# Designing a minibinder for a bacterial GTP pyrophosphokinase

The target is a bacterial GTP pyrophosphokinase, possibly a single domain of it: MNDQQQLERAFSIALHAHAEQVDKQGQPYFLHLVRVMLRLPDETARTVALLHDLLEDTDWDEAALRDEGFAPQIVDAVMALTRREHETYQQFIDRAGQNPLARRVKIADLEDNLSRIDALAAIDPDRAASLRNRYQKAYQTLTQRPYVHTQGS

The starting binder has this sequence: DDFAFDFDDDDDDDEDERIISLLKFLQRQIRALRKEVRRSPTRRDIKALRAAKEAYRYFLRIYRRRRRRRR

Backbone model:
């Protein structure tokens, strides 16, 4: 598969695998995946973005993903973005940051989550406060910069 | 058909171009899913079609808001 074919295949997989899932605000989970994808400029990173929760949140496994014929760097990045059973969240972020492709995708994922955190706060303020702190710390770890919510600037 | 919108191809804003490309891709996916559901309706395909339609409406609204700002 070339880069465009992989992106289209990943899109189809993600759409079907996450079809019944909703985000923290009750919207289709697939919207999150597409917003993360759109923050990234290249087809390889976009492919990883669409697949980044596949192993964690669906019945797909690593063997099934390899059997689809994705490039090894895509599979490796998806594996790096899959939190392991024994990891703290910070250990997961540190490990994901060691893979350059996974790092870019995780930054985009955090940016989407942080851009929507005020909407979550309107529904569940305690959960939003806890997640905001977690995501801001992760963003700082991966970018070496604080997250700045940009509105109209 | 709510999902057959023609987009303004004269846009030179990089972000509008990305949103248009996404919307065209979603149109293709919706068309393909409609064929699959007609041929062999499964619960997964029906829900995938619904999710694709919701994504299309969401990003179409963003595209329309951006066009209003540029006028």
């Amino acid at each position: 598969m070339n880069d465009q074919q992989q992106l289209e295949r990943a899109f189809s997989i993600a759409l079907h695998a996450h079809a019944e899932q909703v985000d923290k605000q009750g919207q289709p989970y697939f919207l999150h995946l597409v917003r993360v994808m759109l923050r990234l400029p290249d087809e390889t990173a976009r492919t990883v973005a669409l697949l980044h929760d596949l192993l964690e949140d669906t019945d797909w496994d690593e063997a099934a993903l390899r059997d689809e014929g994705f490039a090894p760097q895509i599979v490796d990045a998806v594996m790096a973005l899959t939190r392991r059973e024994h990891e703290t969240y910070q250990q997961f972020i540190d490990r994901a940051g060691q893979n350059p492709l996974a790092r870019r995708v995780k930054i985009a994922d955090l940016e989407d989550n942080l851009s929507r955190i005020d909407a979550l706060a309107a529904i569940d303020p305690d959960r939003a406060a806890s997640l905001r702190n977690r995501y801001q710390k992760a963003y700082q770890t991966l970018t070496q910069r604080p997250y700045v919510h940009t509105q109209g600037s | 058909d709510d999902f057959a919108f023609d987009f303004d191809d004269d846009d030179d804003d990089d972000e509008d171009e990305r949103i248009i490309s996404l919307l065209k891709f979603l149109q293709r996916q919706i068309r393909a899913l409609r064929k699959e559901v007609r041929r062999s309706p499964t619960r997964r395909d029906i829900k995938a079609l619904r999710a694709a339609k919701e994504a299309y409406r969401y990003f179409l609204r963003i595209y329309r808001r951006r066009r209003r700002r540029r006028r």

All structures and effects on binding described here are computed, not measured.

## The edge around target Glu20

The first mutant is Arg43Thr, in the binder's second helix, where the arginine only grazes target Glu20. It is predicted to bind as tightly as the starting design, which remains the incumbent. Threonine finds no lasting partner, and the arginine probably contributes little in this pose.

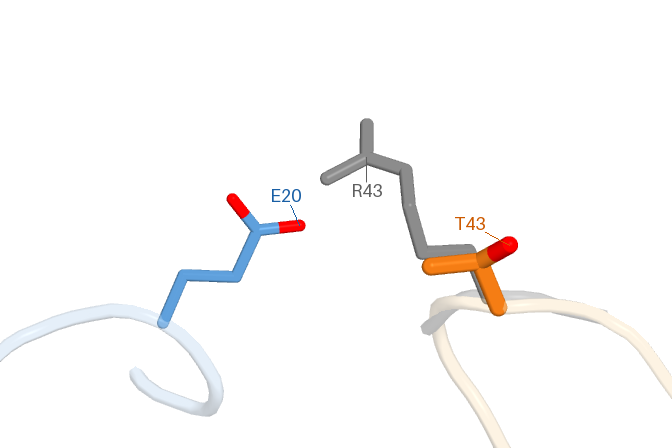
Arg43Thr beside target Glu20, with the old side chain in gray, the new one in orange and the target in blue. Throughout, dashed lines are the polar contacts of just the one model drawn; the discussion ignores those that don't recur across predictions.

Next comes Arg43Asn/Arg44Gly/Lys47Trp/Ala48Ser. Besides the Arg43 contact, Arg44 rests on target His16, Lys47 meets Ala19 and forms a salt bridge with Glu20, and Ala48 lies against Leu15 and His16. The prediction flags this mutant as looser than the incumbent. It cannot be placed reliably on the target. Losing the salt bridge and putting flexible glycine in a helix are plausible costs, but the swaps cannot be separated.

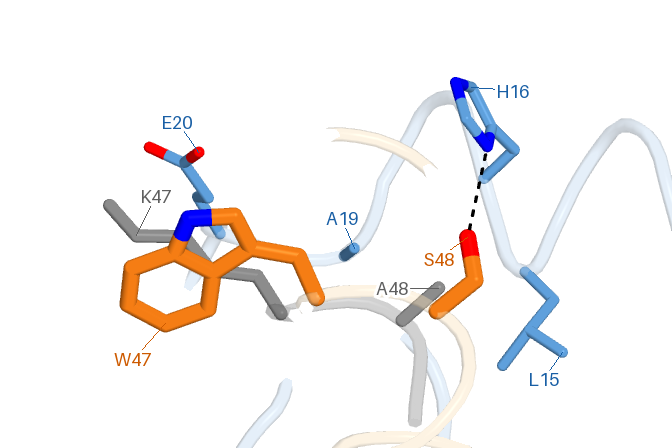
Ala48Ser and Lys47Trp with target Leu15, His16, Ala19 and Glu20.

## The face around target Phe11 and Leu15

Leu26Glu changes a first-helix residue that leans on target Phe11. The model places it far above the incumbent, and it is carried forward. Glu26 still touches Phe11, but the pose shifts. Binder Leu22 moves from target Val34 and Leu38 to Met37, while binder Gln29 gains a hydrogen bond to Ser12 and contact with Leu15. Glutamate is no obvious partner for an aromatic ring, so the gain may come from this repositioning.

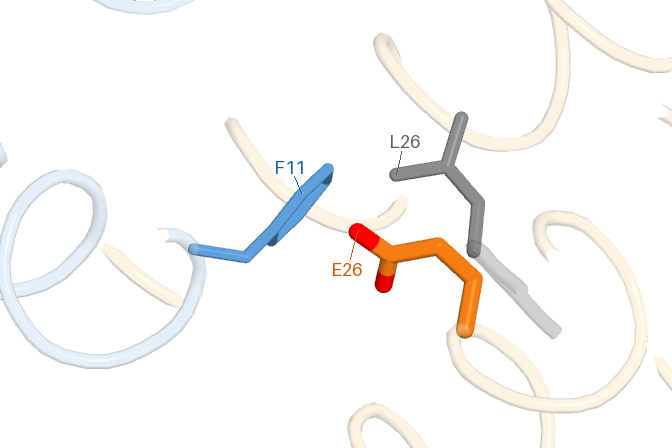
Leu26Glu against target Phe11.

Ala48Val enlarges a residue that now only brushes target Leu15, His16 and Ala19. In the modelled complex the swap is affinity-neutral, and it is not kept. Valine sits more fully against all three and binder Lys47 gains a salt bridge with Glu20, but binder Gln29 loses Phe11, Ser12 and Leu15. The gains and losses may cancel.

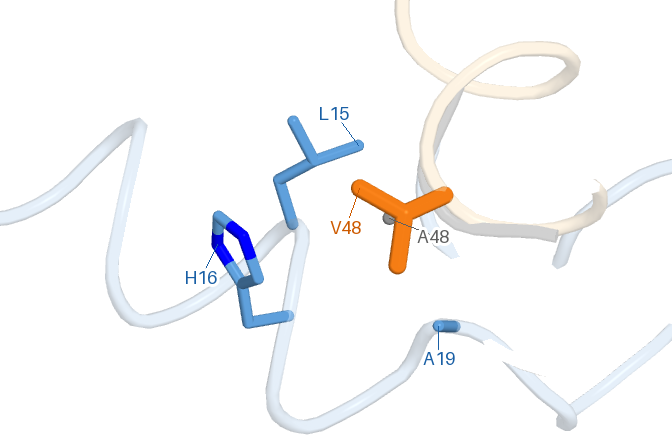
Ala48Val with target Leu15, His16 and Ala19.

Phe25Trp/Glu26Ala/Arg50Trp/Phe59Ile alters both helices. Phe25 touches target Glu8 and Phe11, Glu26 touches Phe11, Arg50 has no regular partner, and Phe59 meets Phe11, Val34, Met37 and Leu38. The resulting binder is predicted to be tighter and becomes the incumbent.

Trp25 extends its reach to target Gln4 and Leu7, and Trp50 covers the loop residues Val22, Gln27 and Pro28. Ala26 keeps Phe11, Ile59 keeps only Val34, and binder Tyr58 picks up Leu31. The broad tryptophan rings plausibly bury more surface, though no single swap can be credited.

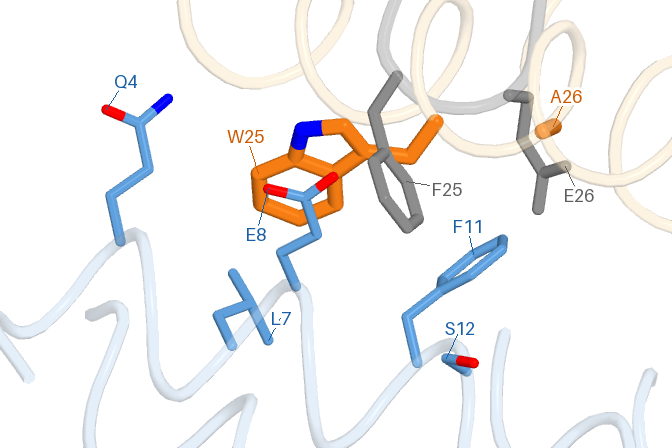
Phe25Trp and Glu26Ala with target Gln4, Leu7, Glu8, Phe11 and Ser12.

Trp25Asp/Arg28Ala/Gln29Asn/Ala48Lys replaces the tryptophan over target Phe11 and the lightly engaged Ala48. It also replaces Arg28, which pairs with target Glu8, and Gln29, which hydrogen-bonds to Ser12 and His16 and touches Leu15. This mutant is flagged as probably far looser, and no dependable pose emerges. One possible cause is that it removes an aromatic ring and a salt bridge while bringing a negative charge near Glu8.

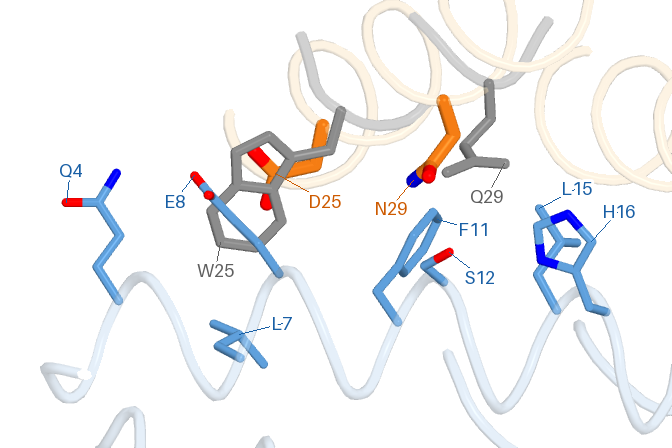
Trp25Asp and Gln29Asn with target Gln4, Leu7, Glu8, Phe11, Ser12, Leu15 and His16.

Gln29Ser/Trp50Phe/Ala52Lys/Tyr58Arg changes that same glutamine and the tryptophan on the target loop. Ala52 sits against target Leu15, and Tyr58 spans Leu31, Val34, Arg35 and Leu38. The prediction puts the mutant far below the incumbent, again with its position uncertain. Two positive side chains would face largely nonpolar surface, one of them near target Arg35, which may be part of the trouble.

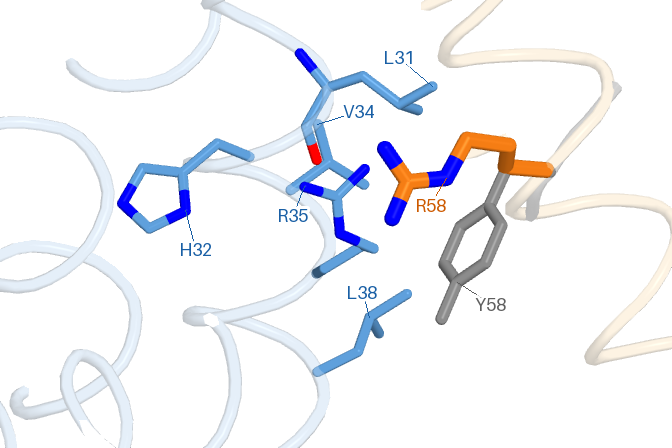
Tyr58Arg, laid onto the incumbent's pose, with target Leu31, His32, Val34, Arg35 and Leu38.

Trp25Tyr/Ala26Lys/Gln29Asn/Leu33Ile stays within the first helix. Positions 25 and 26 flank target Phe11, Gln29 bonds to Ser12 and His16, and Leu33 rests on His16. Together the swaps sharply reduce predicted affinity. Tyr25 hydrogen-bonds to the backbone of target Glu8 but gives up Gln4 and Leu7, while Lys26 still meets Phe11. Asn29 and Ile33 merely skim Leu15. Asparagine may be too short to reach the glutamine's partners, though any of the swaps could contribute.

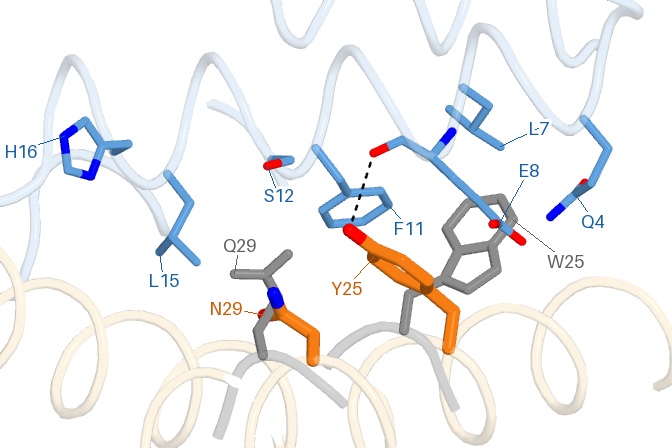
Trp25Tyr and Gln29Asn with target Gln4, Leu7, Glu8, Phe11, Ser12, Leu15 and His16.

## The stretch from target Pro28 to Leu38

Ala55Tyr puts a ring where the second helix meets target Phe30. It is expected to bind more loosely than the incumbent. Tyrosine adds contacts with target Phe11 and Val34, yet the binder loses its Glu15 salt bridge to Arg46, its Gln29 bond to Ser12 and its Tyr58 contact with Leu31. The extra bulk may disturb how both helices sit.

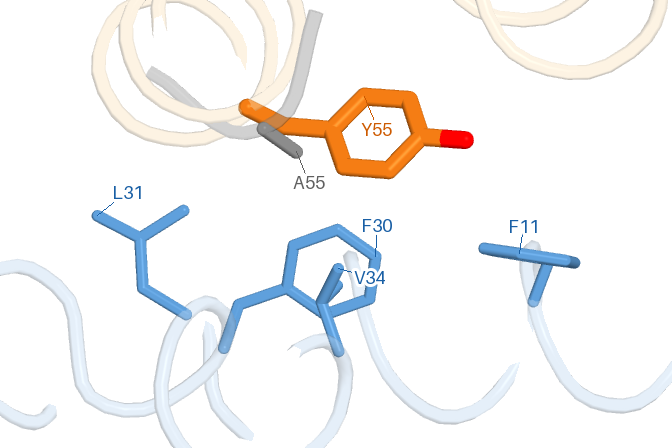
Ala55Tyr with target Phe11, Phe30, Leu31 and Val34.

One helical turn away, Ala51His replaces an alanine lying against target Pro28. The model flags it as far looser. Histidine keeps Pro28, reaches Ala19 and Phe30, and hydrogen-bonds to the Ala19 backbone, while binder Gln29 loses Ser12 and binder Arg43 draws back from Glu20. These changes hardly explain so large a drop. Perhaps the space is too tight for a partly polar ring.

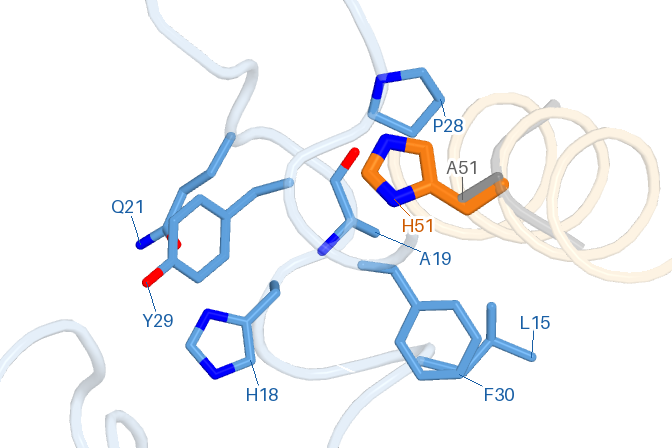
Ala51His with target Leu15, His18, Ala19, Gln21, Pro28, Tyr29 and Phe30.

In Arg18Phe/Ala26Val/Ala48Gln/Tyr58Asp, the old Arg18 grazes target Pro41, Glu43 and Arg46. The alanines lie by Phe11 and Leu15 respectively, and Tyr58 covers the patch around Val34. Predicted binding falls far below the incumbent's.

Phe18 meets target Leu7 and Arg46, Val26 keeps Phe11, and Gln48 meets Leu15 and His16. Asp58 forms a salt bridge with Arg35 but abandons the tyrosine's nonpolar partners. Binder Arg28 also loses its salt bridge, and Gln29 loses Ser12 and Leu15. A new ion pair probably cannot repay all this.

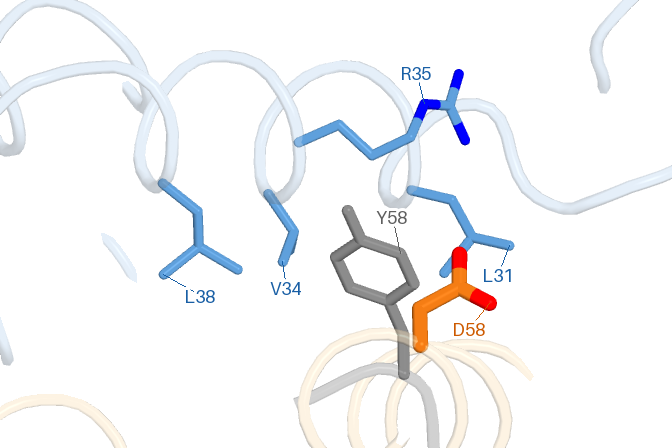
Tyr58Asp with target Leu31, Val34, Arg35 and Leu38.

## Around target His16

Gln29Glu adds a charge to the residue that bonds to target Ser12 and His16. For the complex, this is computed to be a neutral change, and glutamine stays. Glutamate keeps both hydrogen bonds and the Leu15 contact, suggesting that reach and an accepting oxygen matter more here than charge.

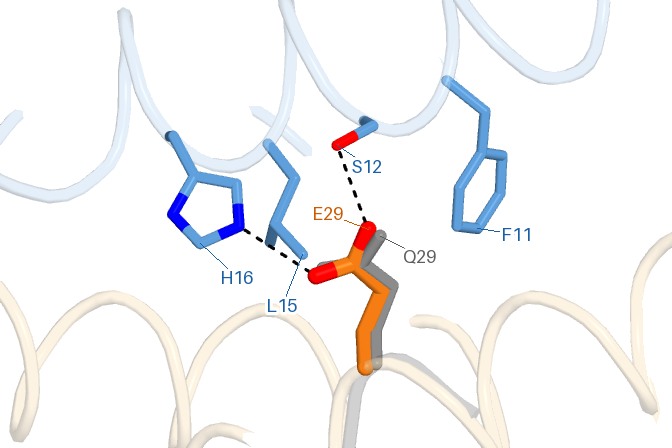
Gln29Glu with target Phe11, Ser12, Leu15 and His16.

Arg44Leu replaces a residue that hydrogen-bonds to the backbone of target His16. The resulting binder is predicted to be looser. Leucine lies against target Glu20 instead, and binder Arg43 loses its close fit there. A nonpolar side chain seems a poor match for this polar edge.

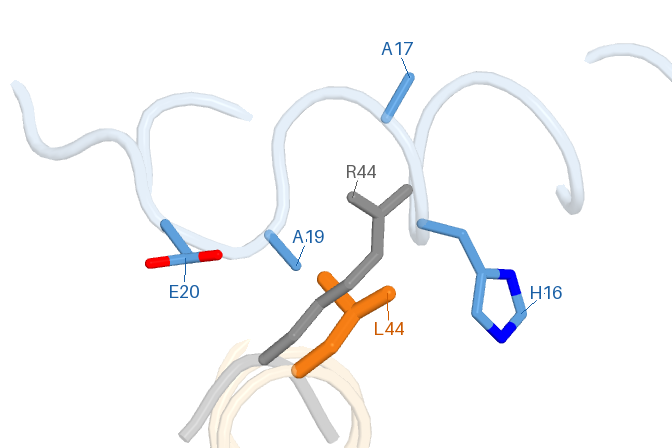
Arg44Leu with target His16, Ala17, Ala19 and Glu20.

Arg44Tyr replaces the same backbone-bonding arginine. It too is flagged as probably looser. Tyrosine keeps the hydrogen bond and rests on target His16 and Ala19, but binder Gln29 loses Ser12 and Leu15, and Arg43 again eases off Glu20. The bond alone appears insufficient. Both replacements remove a positive charge near Glu20, which may be the shared cost.

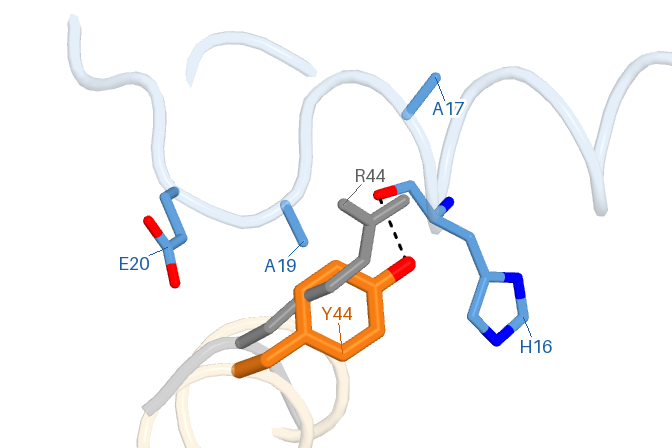
Arg44Tyr with target His16, Ala17, Ala19 and Glu20.

## The rim and the patch at target Met37

Glu15Asp/Ser21Thr/Arg43Asn/Ala52Met is spread across the interface. Glu15 and Arg43 form salt bridges with target Arg46 and Glu20 respectively, Ser21 hydrogen-bonds to Gln4, and Ala52 touches Leu15. The model ranks the mutant below the incumbent. Asp15 has no stable partner, Thr21 only brushes target Gln4, and Asn43 makes a hydrogen bond to Glu20. Met52 adds Phe11, but the weakened polar links may outweigh that gain.

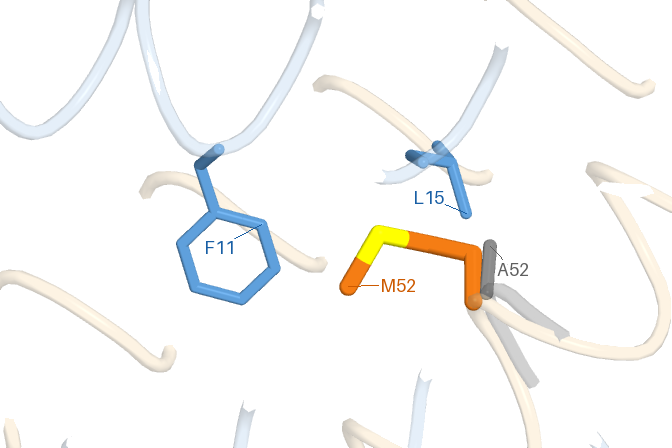
Ala52Met with target Phe11 and Leu15.

Leu22Tyr enlarges the first-helix residue resting on target Met37. Its predicted effect on affinity is neutral, so leucine remains. Tyrosine adds target Leu7, Leu38 and Arg46, with a hydrogen bond to the last. The contacts do not explain why this brings no gain.

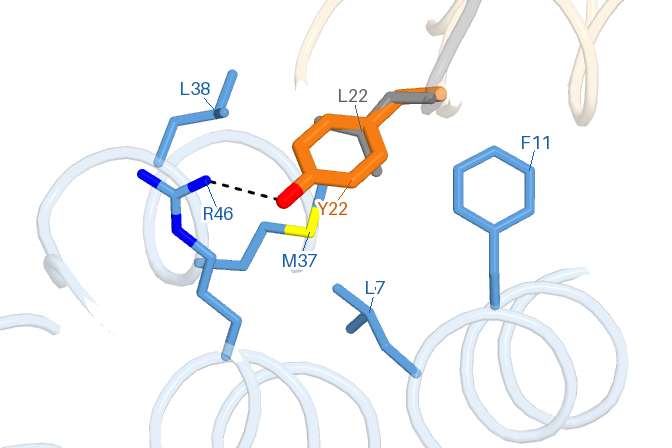
Leu22Tyr with target Leu7, Phe11, Met37, Leu38 and Arg46.

Leu22Ile changes only the branching of that leucine beside target Met37. It is expected to bind as tightly as the incumbent and is not kept. Isoleucine retains Met37 and adds Phe11, so this position seems to tolerate several hydrophobic shapes.

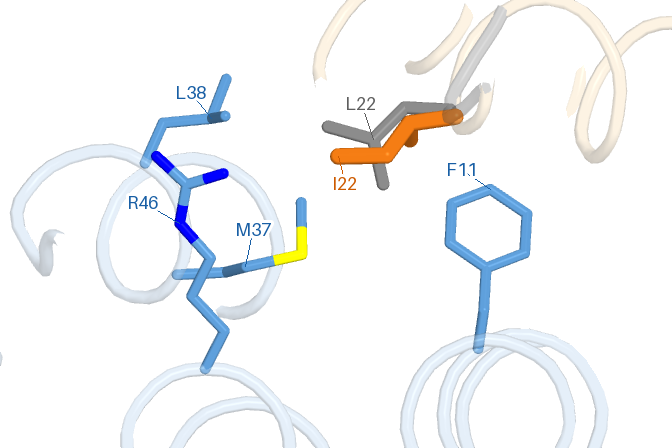
Leu22Ile with target Phe11, Met37, Leu38 and Arg46.

## What the target asks of a binder

The best design is Phe25Trp/Leu26Ala/Arg50Trp/Phe59Ile relative to the start, reached by way of Leu26Glu. It is predicted to bind far better than the starting design, with a confidently modelled interface.

Its sequence is: DDFAFDFDDDDDDDEDERIISLLKWAQRQIRALRKEVRRSPTRRDIKALWAAKEAYRYILRIYRRRRRRRR

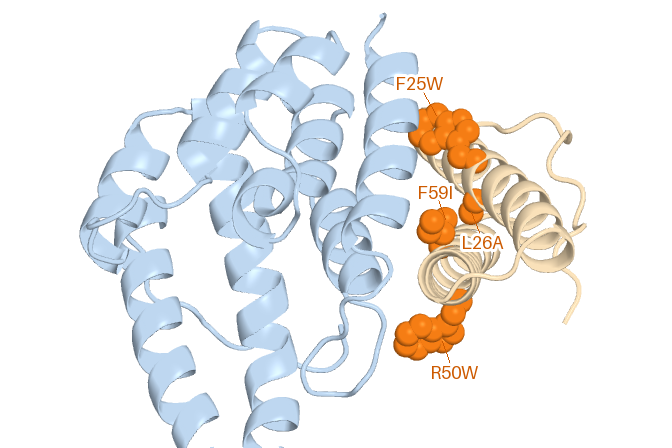
The final complex, with the target in pale blue, the binder in pale orange and the side chains that differ from the start as orange spheres.

The predictions favor broad aromatic side chains at three binder positions: Trp25 over target Leu7 and Phe11, Trp50 on the loop around Pro28, and Tyr58 across Leu31, Val34 and Leu38. The evidence for each comes from combined swaps. Among these rings, they favor small residues. Alanine is preferred to the rings tried at 51 and 55, and the best design also has it at 26 and 52. Position 22 accepts leucine, isoleucine or tyrosine.

On the polar side, the predictions favor glutamine or glutamate at 29 to reach target Ser12 and His16, and arginine at 44 beside the His16 backbone. The best design also pairs binder Glu15 with target Arg46, Arg28 with Glu8, and Arg43 with Glu20.

The predictions argue against bulk at 51 and 55 and against leucine or tyrosine at 44. Less directly, they disfavor shortening residue 29 or placing charges at 25, 52 or 58. Extra contacts at one position often come with losses elsewhere, so a swap is best judged by the whole interface.